The target is alcohol dehydrogenase from Roseburia: MAVFEKVVHGNLKNVIQNTDTLLKEGKHKLDFRDEYSMTSQGMDVTVRIYQRYNVIPGNSTCITLLFQDNKDGDIKIVGLSAGDEYGIFGMDLGMGARTAQECEEKLESLGGAS

The starting antibody Fv, with each chain numbered sequentially: VH: QVQLQESGPGLVKPSETLSLTCTVSGFSDSSYIWHWVRQAPGKGLEWLGVIFPGGDTYYNTPFTSRLTISVDTSKNQFSLKLSSVTAADTAVYYCARYYPPSSDHWGQGTLVTVSS VL: EIVLTQSPDFQSVTPKEKVTITCRASQSVRKYLHWYQQKPDQSPKLLIKHATTLESGIPSRFSGSGSGTDFTLTINSLEAEDAATYYCQQGNVYPRTFGQGTKLEIK

Here is the predicted structure of the unmutated complex.
Amino acid sequence: MAVFEKVVHGNLKNVIQNTDTLLKEGKHKLDFRDEYSMTSQGMDVTVRIYQRYNVIPGNSTCITLLFQDNKDGDIKIVGLSAGDEYGIFGMDLGMGARTAQECEEKLESLGGAS
Amino acid sequence: QVQLQESGPGLVKPSETLSLTCTVSGFSDSSYIWHWVRQAPGKGLEWLGVIFPGGDTYYNTPFTSRLTISVDTSKNQFSLKLSSVTAADTAVYYCARYYPPSSDHWGQGTLVTVSS
Amino acid sequence: EIVLTQSPDFQSVTPKEKVTITCRASQSVRKYLHWYQQKPDQSPKLLIKHATTLESGIPSRFSGSGSGTDFTLTINSLEAEDAATYYCQQGNVYPRTFGQGTKLEIK
């Protein structure tokens, strides 16, 4: 399992929209699968699930992005990914870690945290 | 194949507004993230700003009061307006699609001269 | 604002030599440092992204290293077509910034 964190400026709706744009483009596209939202103790949290199909080893990996609106002008993004062991010769090939790294790099354009 | 082409007047008078359009062609959609960069003659590259598909913009600090970047999704165009220009604004202006980690597409650039 | 300082500003080099260009950031840009090549009268061209990753179609004689504040572009066995100005650019924070450039001339 691989994890990354990022803090960006912006409102929740726009950050999510820009994230979708970045993840669906280029090589190794991440397809949106599902979304869940909640409000807890004054914080808005949205969880989005994306999926990438890996031709080699012939499996898929999911990345889960959690978007937390801190109500201070910043959105915290947490990405989680784990690979499927099923594939060519039963190998994972580290696809979970690669998916997380590629996702994090695709999100560079969202800007930097202060 | 995405192609970018800058267009606009090559000559602008001091104190007026410089206005440029970048036209996107090929299999493009308007959901990409678009940058403007300029280069004064004989000088280095200067990042001006960016626009996101949702309309959010970020501008380089010296330009926040003079620069407007916008997009017209119906025409696959995005534009730059720089108000109150001086001779220091004479430069080649580039539009670019910057999309790490995947691709880097730049227009050919257009020279804008600010002169009376 | 993150200032990127390149060294040297200018270098005249002989073909087949190894060339090293440095970029120092005023504060950490983590891995988000990119290298561009610009030939006269052309648009900039991405060479290396995220400090070390060679862009598709770029010759293997180009390589990048570093993280945080100190970065290096290396051209191993320089070719005449590598005469250009080279820029580093950081993508860690807005505003994005470029180094001042390093001009390479080939004898």
């Amino acid at each position: 399992m691989a994890v990354f964190e990022k803090v960006v400026h912006g409102n929740l709706k726009n950050v999510i929209q820009n994230t979708d744009t970045l993840l669906k483009e280029g090589k190794h596209k991440l397809d949106f699968r599902d979304e869940y939202s909640m409000t807890s103790q004054g914080m808005d949290v949205t969880v989005r699930i994306y999926q990438r199909y890996n031709v080699i080893p012939g499996n898929s990996t999911c990345i889960t992005l959690l978007f937390q609106d801190n109500k201070d002008g910043d959105i915290k993004i947490v990405g989680l990914s784990a690979g499927d062991e099923y594939g060519i010769f039963g190998m994972d090939l580290g696809m979970g870690a690669r998916t997380a790294q590629e996702c994090e790099e695709k999100l560079e354009s969202l800007g930097g945290a202060s | 194949q995405v192609q970018l082409q800058e267009s606009g007047p090559g000559l602008v008078k001091p104190s007026e507004t410089l206005s440029l359009t970048c036209t996107v062609s090929g299999f493009s959609d308007s959901s990409y993230i678009w940058h403007w960069v300029r280069q004064a003659p004989g000088k280095g590259l200067e990042w001006l700003g960016v626009i996101f598909p949702g309309g959010d913009t970020y501008y380089n600090t010296p330009f926040t009061s003079r620069l407007t970047i916008s997009v017209d999704t119906s025409k696959n165009q995005f534009s730059l307006k720089l108000s109150s220009v001086t001779a220091a604004d004479t430069a080649v202006y580039y539009c670019a699609r910057y999309y790490p980690p995947s691709s880097d597409h730049w227009g050919q650039g257009t020279l804008v001269t600010v002169s009376s | 604002e993150i200032v990127l300082t390149q060294s040297p500003d200018f270098q005249s080099v002989t073909p087949k030599e190894k060339v090293t260009i440095t970029c120092r950031a005023s504060q950490s840009v983590r891995k988000y440092l990119h290298w561009y090549q610009q030939k006269p009268d052309q648009s900039p061209k991405l060479l290396i992204k995220h400090a070390t990753t060679l862009e598709s179609g770029i010759p293997s004689r180009f390589s990048g290293s570093g993280s945080g504040t100190d970065f290096t572009l290396t051209i191993n066995s320089l070719e005449a077509e590598d005469a250009a100005t080279y820029y580093c650019q950081q993508g860690n924070v807005y505003p994005r910034t470029f180094g001042q450039g390093t001009k390479l001339e080939i004898k």

Every structure here is computed, and every verdict on binding rests on a prediction rather than a measurement.

Heavy-chain D56E, in CDR-H2, is predicted to leave binding about the same. The aspartate touches and hydrogen-bonds to target N14, while the longer glutamate bonds to target N18 instead. Trading one amide partner for another seems an even exchange, and the starting antibody remains the working design.

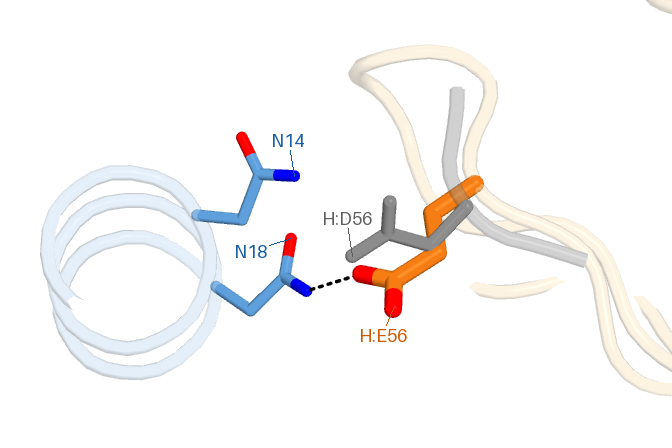
Heavy-chain D56E beside target N14 and N18, with the old side chain gray, the new one orange and target residues blue. Here and below, any dashes link polar atoms that lie close in one sampled model; only those that persist from model to model count as bonds in the text.

Heavy-chain Y58L is predicted to be tolerated, without benefit. This CDR-H2 tyrosine only grazes target H9 and L110, and leucine finds no lasting contact. The ring apparently contributes little in this setting, and the substitution is not kept.

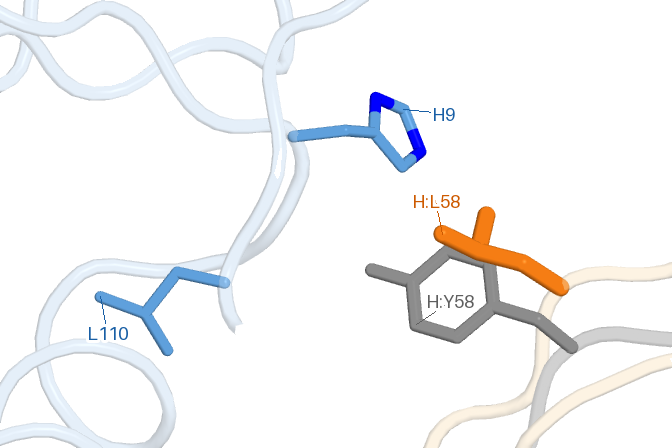
Heavy-chain Y58L near target H9 and L110.

Light-chain H50K, in CDR-L2, is predicted to weaken binding severely. The histidine lies against target E105 and hydrogen-bonds to target E108. Lysine might seem a natural partner for these acids, but the mutant cannot be placed reliably on the target, suggesting that positive charge is no substitute for the ring's fit.

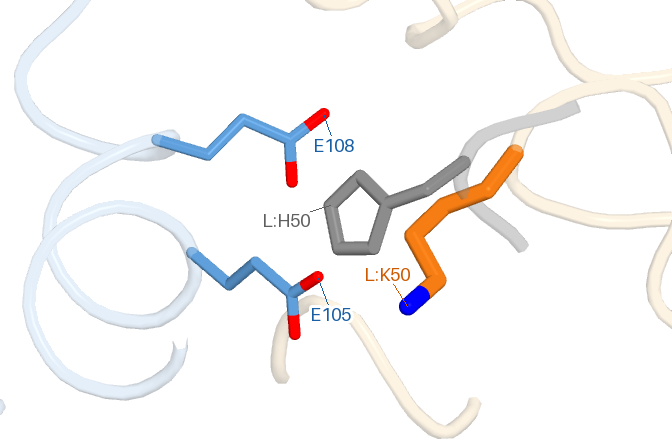
Light-chain H50K with target E105 and E108.

Heavy-chain S31Y/light-chain G91R is predicted to be highly damaging. The CDR-H1 serine brushes target T21 and E25, and the CDR-L3 glycine just reaches target E108. Either larger replacement could crowd the interface, but with no dependable model of the complex, the cause stays open.

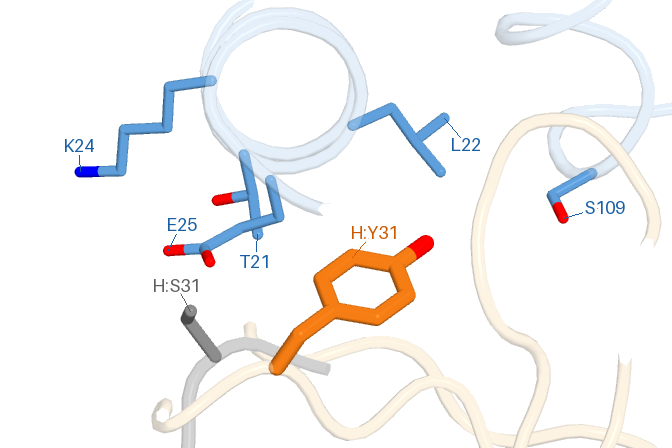
Heavy-chain S31Y near target T21, L22, K24 and E25.

Light-chain H50N is predicted to diminish binding sharply. Asparagine could in principle replace the histidine's hydrogen bond to target E108, yet no convincing bound arrangement emerges. Since both lysine and asparagine fare badly, the site probably depends on a ring that can make that bond while resting on target E105.

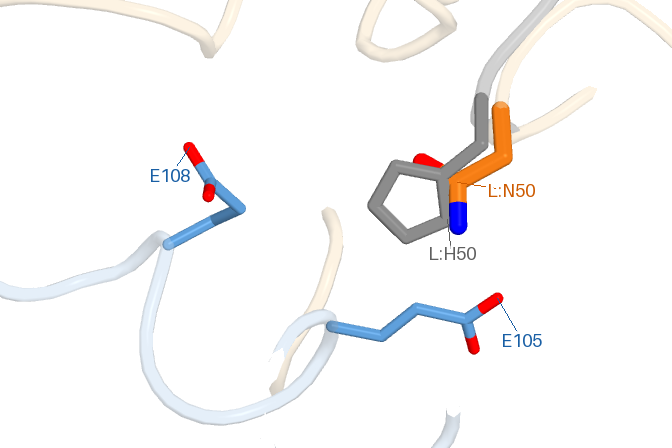
Light-chain H50N with target E105 and E108.

In CDR-L3, light-chain V93L/R96G is predicted to weaken binding greatly. The valine has only glancing contact with target G112, whereas the arginine hydrogen-bonds to the backbone of target E108. Removing arginine beside an acidic patch is the likelier cause, although the substitutions are not separated and the mutant's placement is uncertain.

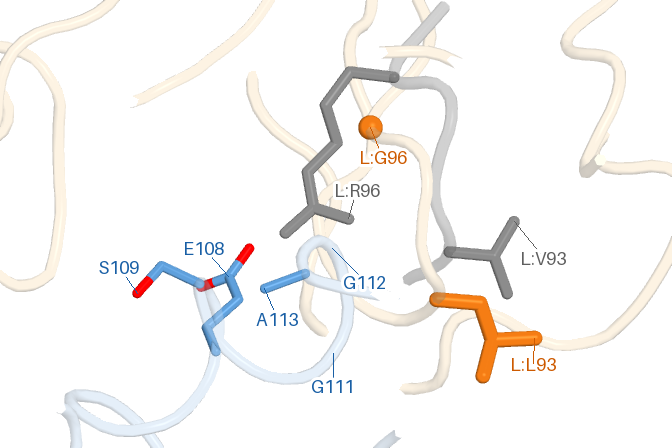
Light-chain V93L/R96G near target E108, S109, G111 and G112.

Light-chain Y94L, also in CDR-L3, is predicted to boost binding substantially. The tyrosine hydrogen-bonds to the backbone of target S109 and leans on target G111. Leucine gives up that bond but stays against G111, and its own backbone now bonds to that of target G112. Elsewhere, heavy-chain I33, G54 and Y58 gain contacts with target S109, N18 and H9, respectively. The smaller side chain may let the antibody settle closer to this glycine-rich loop. This mutant becomes the working design.

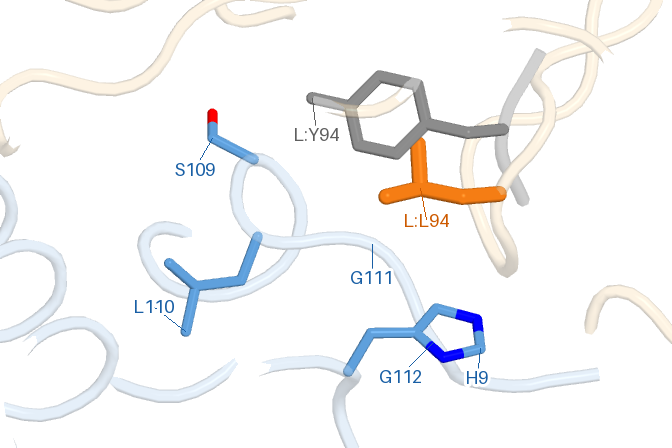
Light-chain Y94L among target H9, S109, G111 and G112.

Heavy-chain G54A, in CDR-H2, is predicted to strengthen binding. The backbone hydrogen bond to target N18 survives, and alanine adds contact with target N14 and Q17. Its methyl group seems to fill a small space along the helix, and may also steady the antibody loop. The substitution is carried forward.

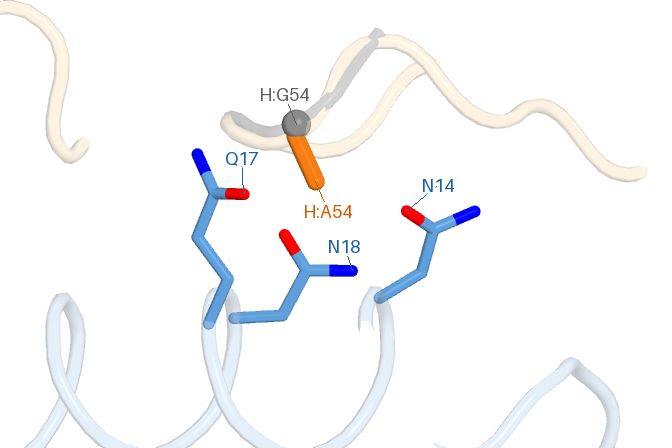
Heavy-chain G54A beside target N14, Q17 and N18.

The CDR-H3 pair heavy-chain Y98M/S102K is predicted to be advantageous. In the working design, the tyrosine presses on target E108 and hydrogen-bonds to it, while the serine has no stable partner. Methionine merely skims target S109, but lysine lies along target E25 and forms a salt bridge, as heavy-chain S31 and Y99 lose their hydrogen bonds to that residue. Heavy-chain Y32 also comes to rest on target T21 and L22. The new charge pair plausibly outweighs the losses, though neither substitution is tested alone. Both enter the working design.

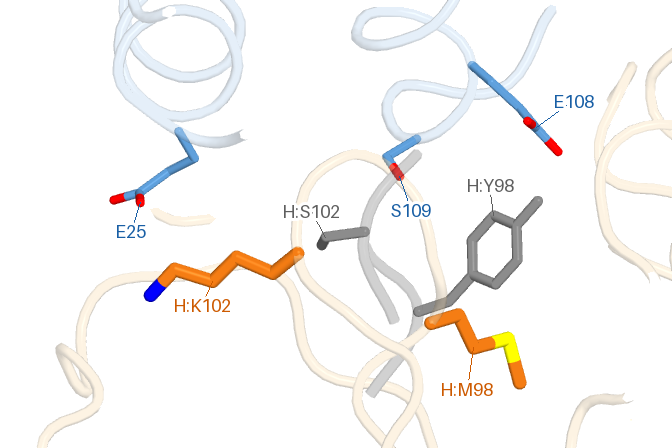
Heavy-chain Y98M/S102K with target E25, E108 and S109.

Predicted binding hardly moves with heavy-chain F52Y. Either ring at this CDR-H2 position sits against target N18 and L110, and tyrosine adds a hydrogen bond to the L110 backbone. That bond may only repay the cost of taking the hydroxyl out of water, or offset the contact lost between heavy-chain P53 and target N18. Phenylalanine stays.

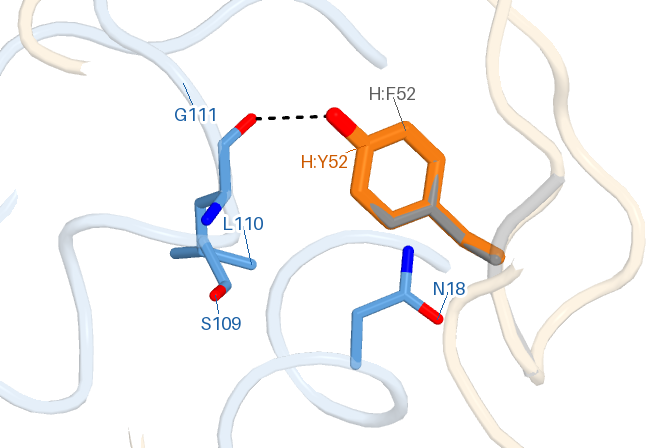
Heavy-chain F52Y near target N18, S109 and L110.

Light-chain Y32R/G91N is predicted to diminish binding. In CDR-L1, arginine keeps the tyrosine's contact with target E108 and forms salt bridges to target E104 and E108. However, it also approaches the positively charged target K6, and light-chain K31 loses its bridge to target E105. Asparagine in CDR-L3 stays as marginal to the interface as the glycine was. Both mutants that replace light-chain G91 fare poorly, so losing glycine may matter, but neither isolates it. The pair is dropped.

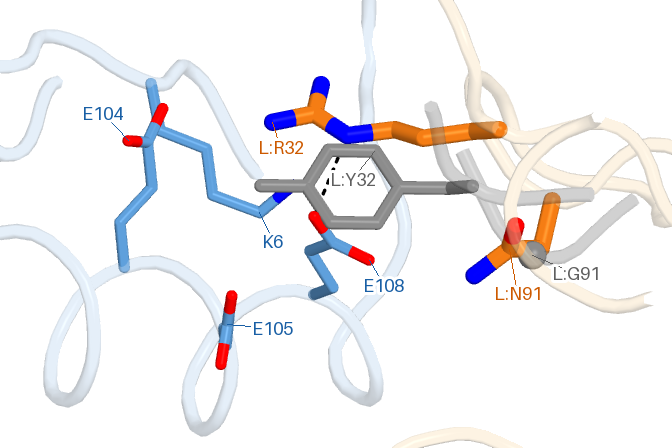
Light-chain Y32R/G91N with target K6, E104, E105 and E108.

Heavy-chain A54H/K102N is predicted to weaken binding. Histidine still touches target Q17 but loses the alanine's contact with target N14 and its backbone bond to target N18, perhaps because the ring is too bulky. Asparagine reduces the salt bridge with target E25 to a hydrogen bond. Either change could account for the decline, and neither is kept.

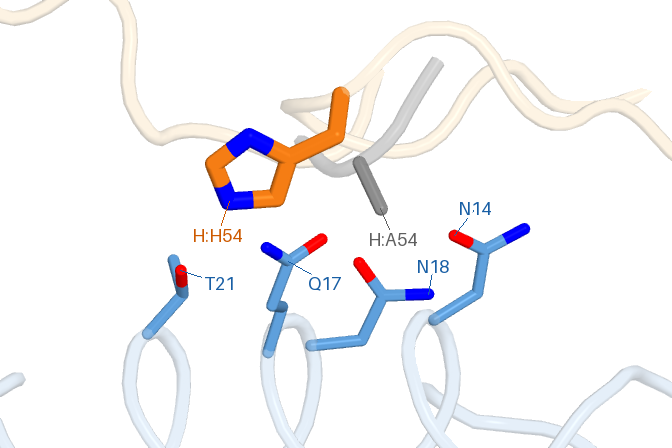
Heavy-chain A54H beside target N14, Q17, N18 and T21.

Heavy-chain P101I/light-chain L94I is predicted to be damaging. On the light chain, isoleucine reproduces the leucine's contacts with target H9, G111 and G112. In CDR-H3, proline nestles against target L22, E25 and K106, whereas its replacement meets target E105 and K106. Losing the rigid proline and its reach across to target L22 looks the more probable explanation, and the working design is unchanged.

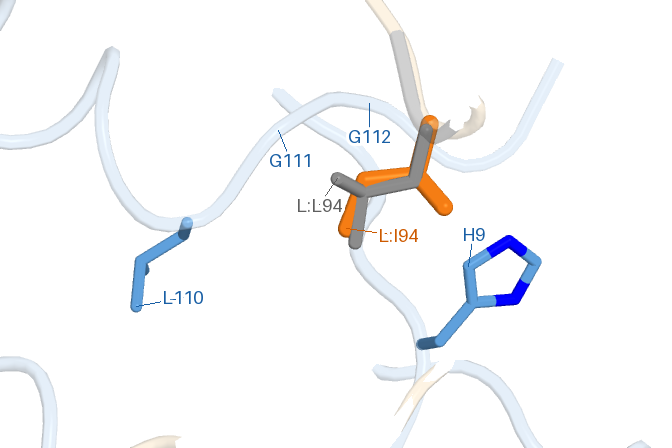
Light-chain L94I among target H9, L110, G111 and G112.

Heavy-chain S31Y/F52N is predicted to diminish binding drastically. At heavy-chain position 31, tyrosine scarcely reaches target T21, much like serine. At position 52, asparagine retains contact with target N18 but not with target L110. Because tyrosine is tolerated there, an aromatic ring against that leucine appears important. Still, S31Y occurs only in severely impaired mutants and may share the blame.

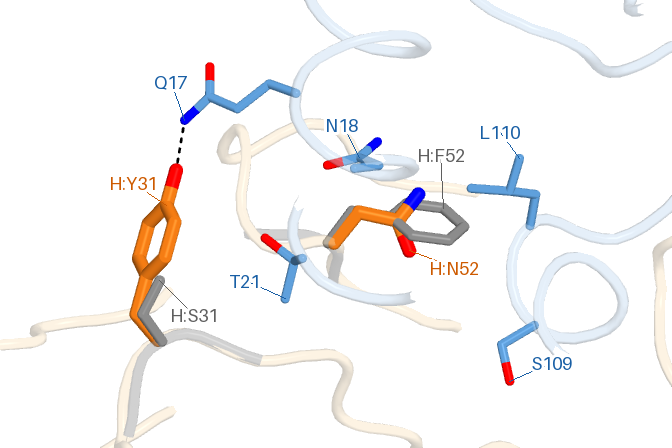
Heavy-chain S31Y/F52N near target N18, T21 and L110.

Heavy-chain Y32W, in CDR-H1, is predicted to be neutral. The larger ring preserves contact with target T21 and L22 and extends to target E25, but heavy-chain K102 loses its salt bridge to that glutamate. The gain and loss may cancel, and tyrosine is retained.

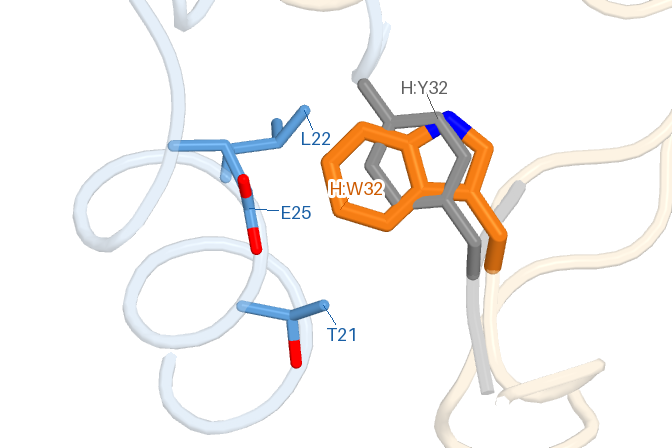
Heavy-chain Y32W with target T21, L22 and E25.

Light-chain K31S is predicted to be tolerated. The CDR-L1 lysine lies against target E105 in a salt bridge, while serine makes no persistent contact. The contacts do not explain why this costs so little, though salt bridges exposed to water often contribute only weakly. The working design keeps lysine.

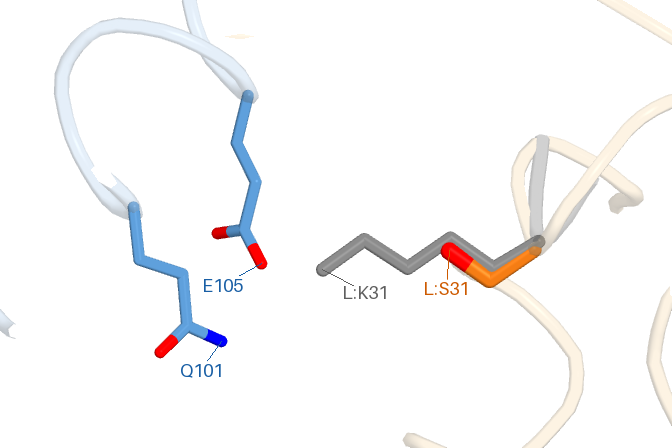
Light-chain K31S near target Q101 and E105.

With light-chain Y32F, binding is predicted to hold steady. Phenylalanine rests on target E108 as tyrosine does and also meets target E104. The hydroxyl therefore seems dispensable, but removing it offers no clear advantage, and the substitution is not adopted.

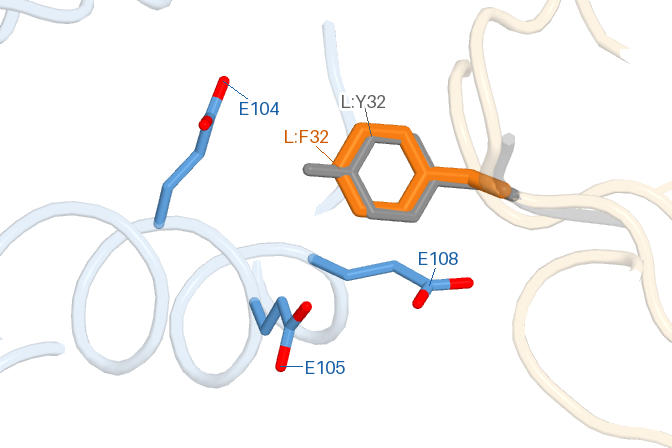
Light-chain Y32F beside target E104, E105 and E108.

The best design combines heavy-chain G54A/Y98M/S102K with light-chain Y94L and is predicted to bind far more strongly than the starting antibody: VH: QVQLQESGPGLVKPSETLSLTCTVSGFSDSSYIWHWVRQAPGKGLEWLGVIFPAGDTYYNTPFTSRLTISVDTSKNQFSLKLSSVTAADTAVYYCARMYPPKSDHWGQGTLVTVSS VL: EIVLTQSPDFQSVTPKEKVTITCRASQSVRKYLHWYQQKPDQSPKLLIKHATTLESGIPSRFSGSGSGTDFTLTINSLEAEDAATYYCQQGNVLPRTFGQGTKLEIK

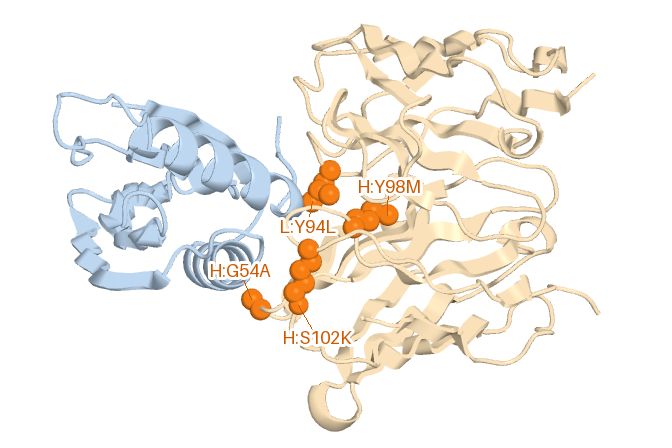
The final complex, with the target pale blue, the antibody pale orange and side chains that differ from the start as orange spheres.

Along the target helix spanning N14 to L22, the predictions favor closely fitted heavy-chain side chains: a small alanine at 54, tyrosine or tryptophan at 32, and phenylalanine or tyrosine at 52, where the ring also reaches target L110. In CDR-H3, they favor proline at 101 and a lysine at 102 that pairs with target E25, alongside methionine at 98, though this evidence comes from paired substitutions.

At the acidic target helix around E105 and E108, the favored light chain offers histidines at 34 and 50, an aromatic ring at 32 and arginine at 96. Leucine is strongly preferred to tyrosine at light-chain 94, where the backbone pairs with target G112.

The predictions argue against lysine or asparagine at light-chain 50 and, less certainly, against removing the ring at heavy-chain 52 or the arginine at light-chain 96, or placing bulky residues at heavy-chain 31 or 54 or light-chain 91. Extra hydrogen bonds and salt bridges do not reliably improve predicted binding, and appear worthwhile only when the surrounding fit is preserved.